A surface that mixes carboxylates with exposed hydrophobic side chains poses a double problem: a binder must cover the nonpolar patches without leaving the neighbouring charges short of partners. The VRR-NUC domain-containing protein from Nevevirus presents such a site, built from acidic helical stretches, a strand and adjoining loops, and the binder here is a nanobody. All structures and binding changes described are computational predictions, not experimental observations.

The target sequence is MNEAKFQNTVLKPRIKDTFPGCIVMKNDPNIIQGIPDLTVLYQDKYALLEVKKSRTAPHQPNQDYYIEEVQNMGGYARFVYPENIEEVLADMNLWFNK

The starting nanobody is QVQLQESGGGLVQAGGSLRLSCAASGRTRFTQTMGWFRQAPGKEREFVAAINTRDGSTYDADSVKGRFAISRDNAKNTVYLQMNSLKPEDTAVYYCAASELRYIRVSEKYYEYWGQGTQVTVSS

Folding the sequences together gives this model.
Amino acid sequence: MNEAKFQNTVLKPRIKDTFPGCIVMKNDPNIIQGIPDLTVLYQDKYALLEVKKSRTAPHQPNQDYYIEEVQNMGGYARFVYPENIEEVLADMNLWFNK
Amino acid sequence: QVQLQESGGGLVQAGGSLRLSCAASGRTRFTQTMGWFRQAPGKEREFVAAINTRDGSTYDADSVKGRFAISRDNAKNTVYLQMNSLKPEDTAVYYCAASELRYIRVSEKYYEYWGQGTQVTVSS
């Protein structure tokens, strides 16, 4: 499954089902190069997600930078791909309800 | 992308102590949980203990609570499992595991990286 198909047909629907009423925003890489693909707003918190087509897909250095920076700020940011989506959604559920 | 190497296993008398080490290398900057699982012959692999590398909080399985303590050396990307008051039922292969998820979980499916295991044998 390519990255765009995974994002649009699997990931976004699962996010909306898991977090009813959330806002899923696609971030524009032309404004901030390397910004994670998605911002999820839910309740009083956010999560940033970089979508990959697989666990082994290459990481670009600027993608690592923004994920690490948000984690250092105490926010939620991580990579998500088909192999870990269920684990990531469970992890995000703990984040949003803390 | 993350390699885990256990050490410190061996043979010990019941009531004795042993300290396991797990060194992490590679792209370790995204690792947020490290911990230990164990597998006795003929049994499923079970959770032992884990530590959150961000805030140092820990979680121990009930079967080892009060006897085992997990800790971390921040400078070396190394976690330790101090095992005290060892019993024959603690005999198992002990595996180091790591996750990039934010929160500690007790199911092995939440851990992306695994070591090769180190044997601990507790004799009566």
């Amino acid at each position: 499954m390519n990255e765009a198909k995974f994002q649009n047909t699997v990931l976004k629907p699962r996010i909306k089902d898991t977090f009813p009423g959330c806002i899923v925003m696609k971030n524009d890489p032309n404004i901030i190069q390397g910004i994670p693909d998605l911002t999820v707003l839910y309740q009083d918190k956010y999560a940033l997600l970089e979508v990959k087509k697989s666990r082994t897909a290459p990481h670009q250095p600027n993608q690592d930078y923004y994920i690490e920076e948000v984690q250092n700020m105490g926010g939620y940011a991580r990579f998500v791909y088909p192999e870990n989506i269920e684990e990531v959604l469970a992890d995000m559920n703990l984040w949003f309800n803390k | 992308q993350v390699q885990l190497q256990e050490s410190g296993g061996g043979l010990v008398q019941a009531g004795g102590s042993l300290r396991l080490s797990c060194a992490a290398s590679g792209r370790t900057r995204f690792t947020q949980t490290m911990g230990w699982f164990r597998q006795a012959p003929g049994k499923e692999r079970e959770f032992v203990a884990a530590i959150n590398t961000r805030d140092g909080s820990t979680y121990d399985a009930d079967s080892v609570k009060g006897r085992f303590a997990i800790s971390r050396d921040n400078a070396k990307n190394t976690v330790y499992l101090q095992m005290n008051s060892l019993k024959p039922e603690d005999t198992a292969v002990y595996y180091c595991a790591a996750s990039e998820l934010r929160y500690i979980r007790v199911s092995e499916k939440y851990y992306e990286y695994w070591g090769q295991g180190t044997q601990v044998t507790v004799s009566s």

Numbering is sequential along each chain and follows no antibody scheme. At the start, CDR1 places R27, R29 and F30 around target D64, while R54 of CDR2 hydrogen-bonds to the backbone of target Q71. CDR3 covers target Y76 and R78 and the helix carrying E87, D91, L94 and W95. Each trial applies one or more swaps to the running best, initially the starting nanobody, and is judged against it.

Trial 1, Y103H in CDR3, is predicted to impair binding severely. The tyrosine lies against target L94, W95 and K98, with its backbone hydrogen-bonded to D91. The variant cannot be placed reliably, perhaps because a smaller, more polar ring covers this patch poorly.

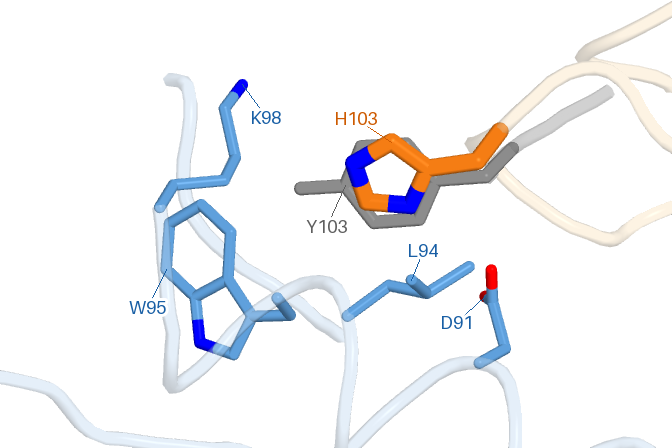
Y103H beside target D91, L94, W95 and K98, with the old side chain gray, the new one orange and target residues blue. Throughout, dashed lines are the polar contacts of just the one model drawn; the description keeps to bonds found in a majority of the models.

In trial 2, the CDR1 swap Q32N ranks far lower. The glutamine only grazes target Q71, yet shortening it by a methylene leaves the binding geometry uncertain. So faint a contact does not explain the loss.

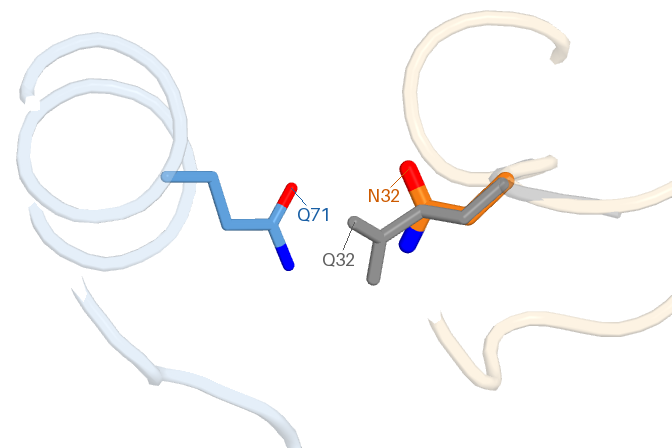
Q32N, overlaid on the earlier design's pose, near target Q71.

Trial 3 makes Y110F in CDR3, which is predicted to improve binding and is carried forward. Both rings rest against target E87, so the contacts offer no clear cause. Removing the hydroxyl may spare the cost of desolvating a group that gains little in return.

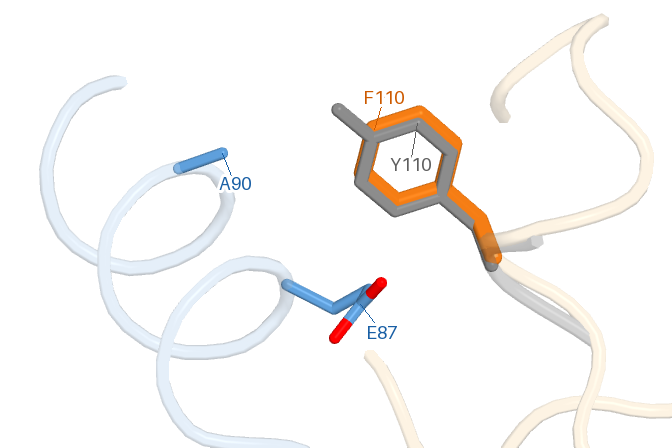
Y110F with target E87 and A90.

With L101G+R105Y, both in CDR3, trial 4 ranks higher and becomes the running best. The leucine lies against target E87, V88 and D91, whereas glycine merely brushes R78 and D91. At position 105, an arginine that skims the helix gives way to a tyrosine that hydrogen-bonds to target D91 and presses against D91 and L94. Binder F110 also gains contact with target A90, while binder R54 loses its hydrogen bond to Q71. Glycine may let the loop settle as tyrosine supplies a new anchor, but neither swap can be credited alone.

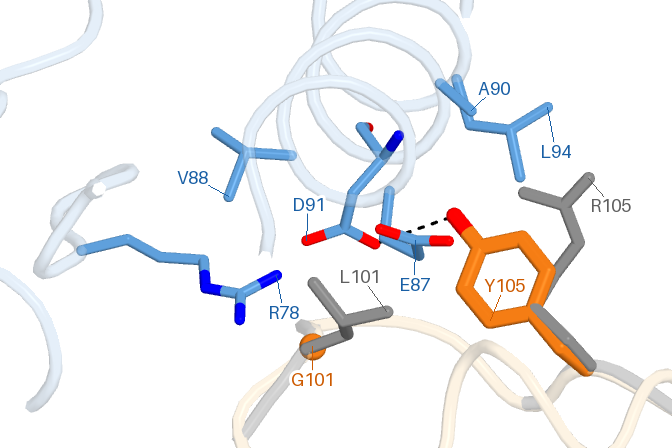
L101G+R105Y with target R78, E87, V88, A90, D91 and L94.

Trial 5 combines swaps in CDR1 and CDR3, R29Y+Y103W, and is predicted to bind much more weakly. No dependable pose emerges. Tyrosine cannot reproduce the salt bridges from binder R29 to target D64 and E68, and tryptophan may be too bulky beside target L94 and W95; either could be responsible.

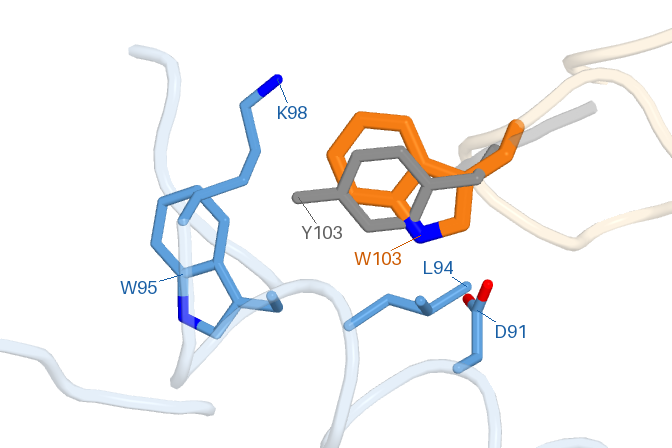
Y103W with target D91, L94, W95 and K98.

T53W, the CDR2 swap of trial 6, ranks far lower. Neither residue touches the target consistently, but in CDR3 the backbone hydrogen bonds from E100 to target R78 and from Y103 to target D91 disappear, as does the packing of Y105 against D91. The large indole may shift the nanobody's seating indirectly.

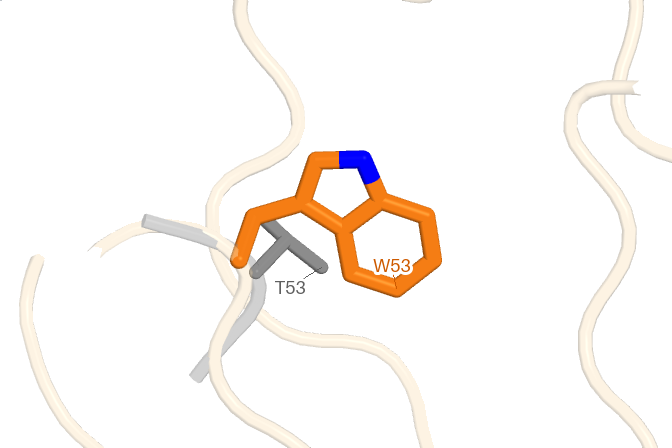
T53W, with no target residue close enough to draw.

In trial 7, G101S in CDR3 is predicted to impair binding. Serine gains a hydrogen bond to target D91, and binder Y103 now leans on that residue. However, the backbone of binder E100 releases target R78, and those of R102 and Y103 lose their bonds to D91. The hydroxyl appears to compete with a more valuable main-chain network.

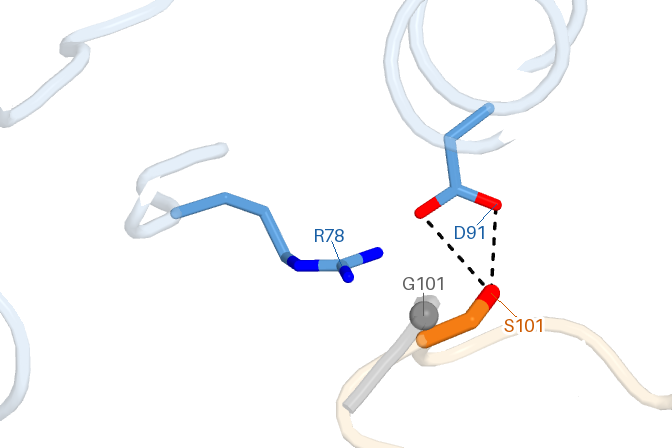
G101S with target R78 and D91.

Trial 8 reverses a CDR1 charge with R29E and ranks much lower. The arginine forms salt bridges with target D64 and E68. Although the variant has no trustworthy pose, repulsion between glutamate and these carboxylates is a likely cause.

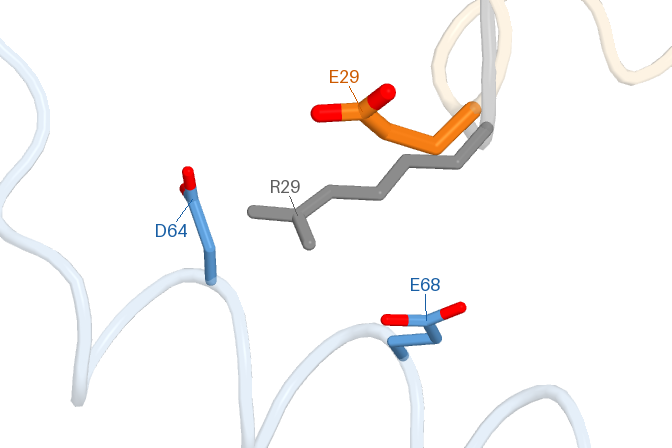
R29E, overlaid on the earlier design's pose, near target D64 and E68.

Trial 9 keeps a CDR1 charge with R27K and is predicted to bind far more weakly. Arginine lies against target H59, hydrogen-bonds to it and pairs with D64; lysine retains only a glancing contact with H59. Binder Y103 and Y105 also lose helix contacts. The broad guanidinium group seems to link partners that a single ammonium group cannot.

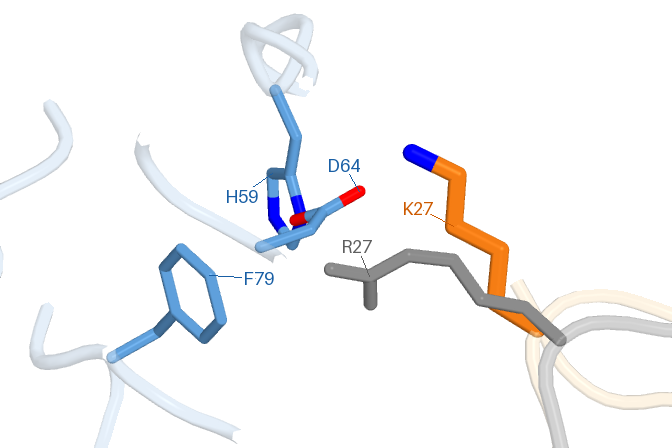
R27K with target H59, D64 and F79.

The CDR3 swap R102F, in trial 10, ranks far lower. Phenylalanine preserves the packing against target Y76 and W95 and the backbone bond to D91, but loses arginine's hydrogen bonds to the backbone of target G74 and G75. This suggests that the polar tip matters greatly even when packing is retained.

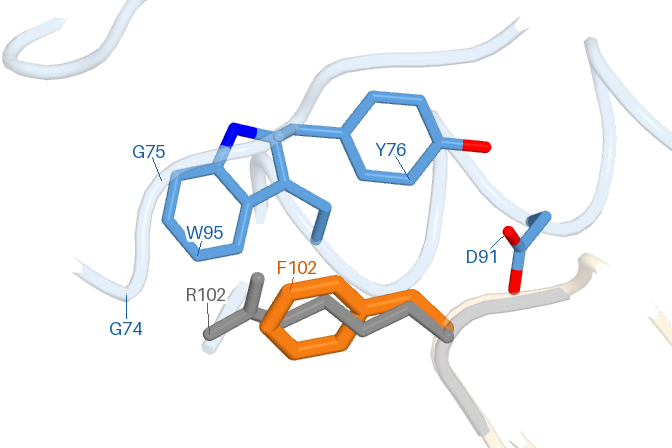
R102F with target G74, G75, Y76, D91 and W95.

Trial 11, Y103I+F110Y in CDR3, is predicted to impair binding greatly, and the complex is left ill-defined. It removes the ring that meets target L94, W95 and K98 and restores the hydroxyl near E87. The reversal at position 110 probably contributes, given trial 3, but the share due to isoleucine is not isolated.

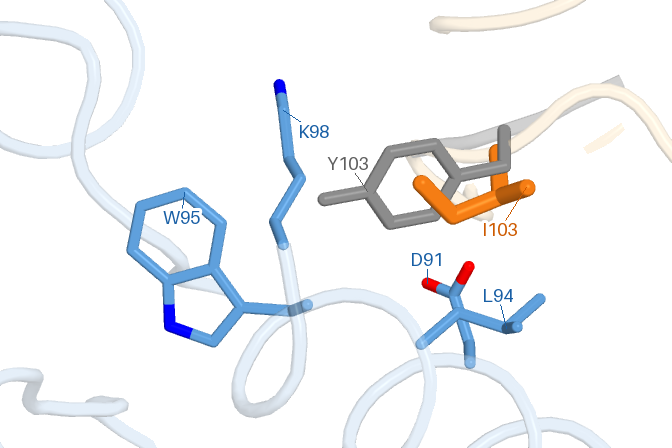
Y103I with target D91, L94, W95 and K98.

In trial 12, F30W in CDR1 ranks much lower. Phenylalanine nestles among target D64, I67, E68 and F79, whereas the tryptophan variant finds no convincing placement. The space may be too tight for a fused ring.

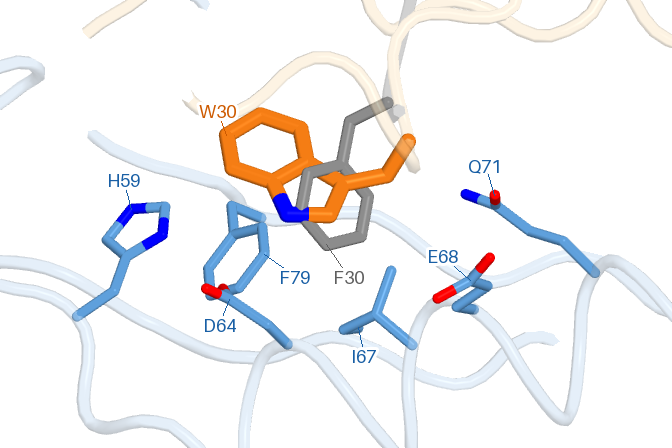
F30W with target H59, D64, I67, E68, Q71 and F79.

With E100D in CDR3, trial 13 is predicted to bind far more weakly. The backbone hydrogen bond to target R78 fades to a marginal contact, and a new hydrogen bond from binder E112 to target Y81 does not compensate. Because the lost bond involves the main chain, aspartate may act by altering the loop's shape.

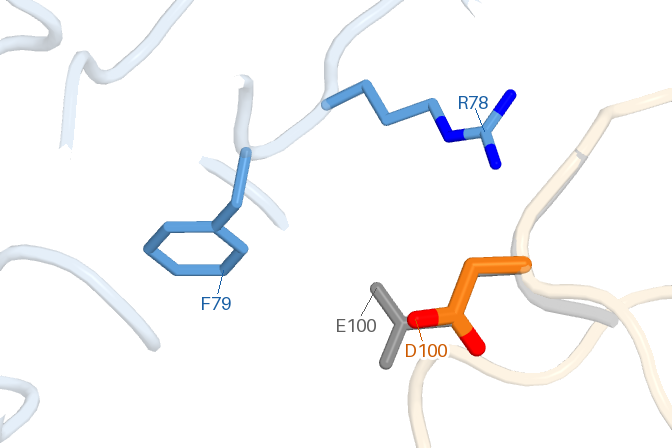
E100D with target R78 and F79.

Trial 14 introduces K109Y in CDR3 and ranks far lower. Lysine contacts target E87, and tyrosine extends this to E86. Losing a positive charge beside these glutamates plausibly outweighs the wider contact, although the lysine makes no salt bridge.

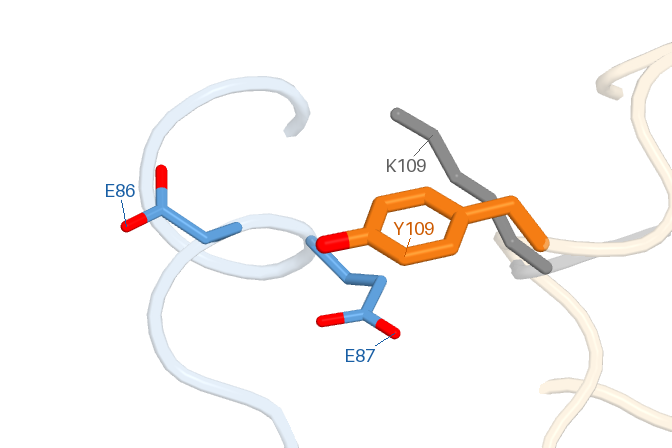
K109Y with target E86 and E87.

G101D, the CDR3 swap of trial 15, is predicted to impair binding sharply. Glycine sits lightly by target R78 and D91, and the variant yields no reliable arrangement. Aspartate could both crowd the loop and repel D91, consistent with a larger penalty than serine incurs.

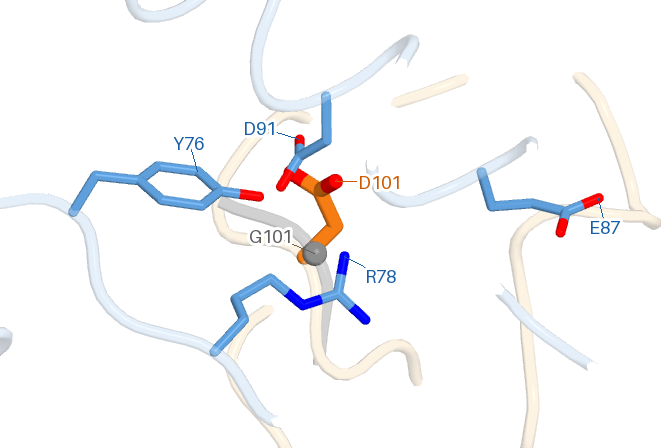
G101D, overlaid on the earlier design's pose, near target Y76, R78, E87 and D91.

Trial 16, F30H+Y105L across CDR1 and CDR3, ranks much lower. Histidine keeps the phenylalanine's neighbours and adds a hydrogen bond to target D64, but leucine gives up the tyrosine's bond to D91 and only skims the helix. Binder E100 loses its backbone bond to target R78, and binder E112 approaches the like-charged target E87. The contacts point toward Y105L, without clearing F30H.

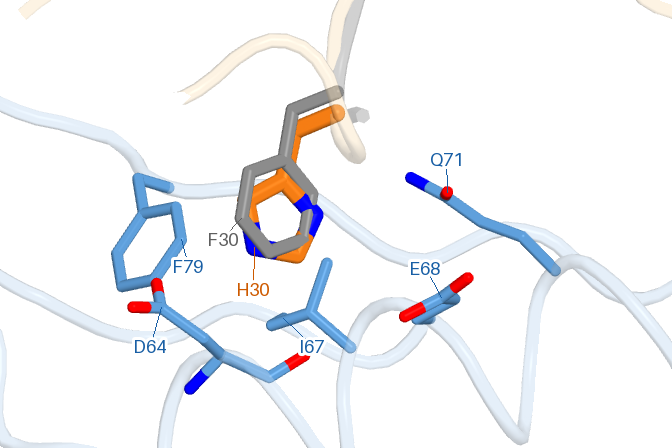
F30H with target D64, I67, E68, Q71 and F79.

In trial 17, V106E in CDR3 is predicted to bind more tightly and becomes the running best. Neither valine nor glutamate makes lasting contact with the target, so the contacts leave the gain unexplained. An effect on loop conformation or solvation is possible.

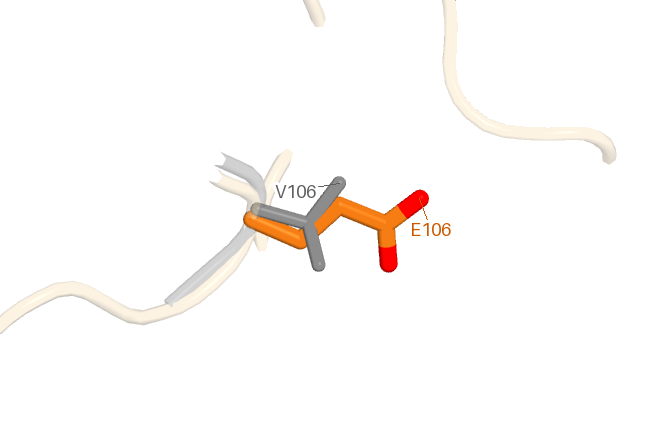
V106E, with no target residue near enough to show.

Trial 18, R29K in CDR1, ranks about level and is not kept. Lysine retains the salt bridge to target E68 but loses the one to D64, along with arginine's packing. Positive charge appears largely sufficient here, in contrast to position 27.

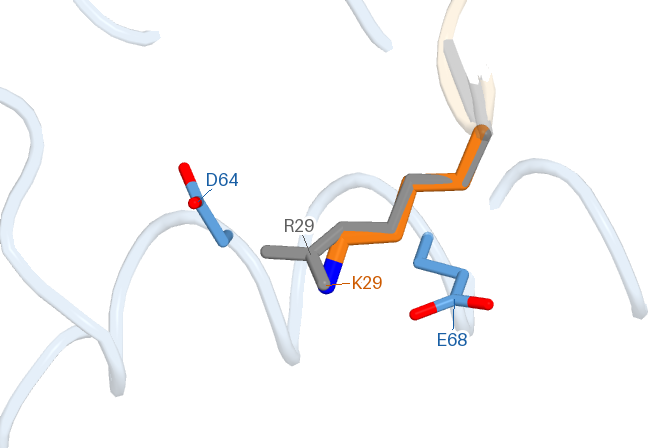
R29K with target D64 and E68.

The best design overall is that of trial 17, carrying L101G+R105Y+V106E+Y110F. It ranks far higher than the start, and its interface is modelled with confidence.

Its sequence is QVQLQESGGGLVQAGGSLRLSCAASGRTRFTQTMGWFRQAPGKEREFVAAINTRDGSTYDADSVKGRFAISRDNAKNTVYLQMNSLKPEDTAVYYCAASEGRYIYESEKFYEYWGQGTQVTVSS

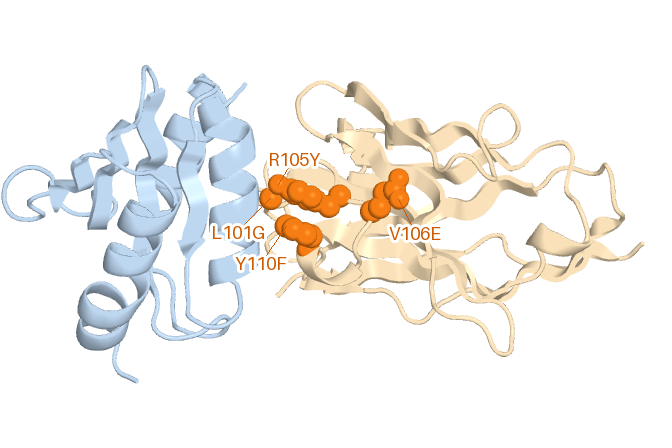
The final complex, with the target pale blue, the binder pale orange and side chains that differ from the start as orange spheres.

The predictions favor a binder whose CDR1 meets target H59, D64 and E68 with arginine at position 27 and either arginine or lysine at 29, while phenylalanine at 30 fits against target I67 and F79. In CDR3 they favor E100 and G101, which suit the main-chain bonding to target R78 and D91, and R102, which reaches the backbone of target G74 and G75. The helix from target E87 to W95 is best covered, among the variants tried, by tyrosines at 103 and 105, lysine at 109 and phenylalanine at 110, with glutamate preferred just off the interface at 106. The predictions argue against acids at binder positions 29 and 101, tryptophan at 30 and 53, shorter side chains at 32 and 100, and new contacts gained at the expense of the CDR3 backbone hydrogen bonds.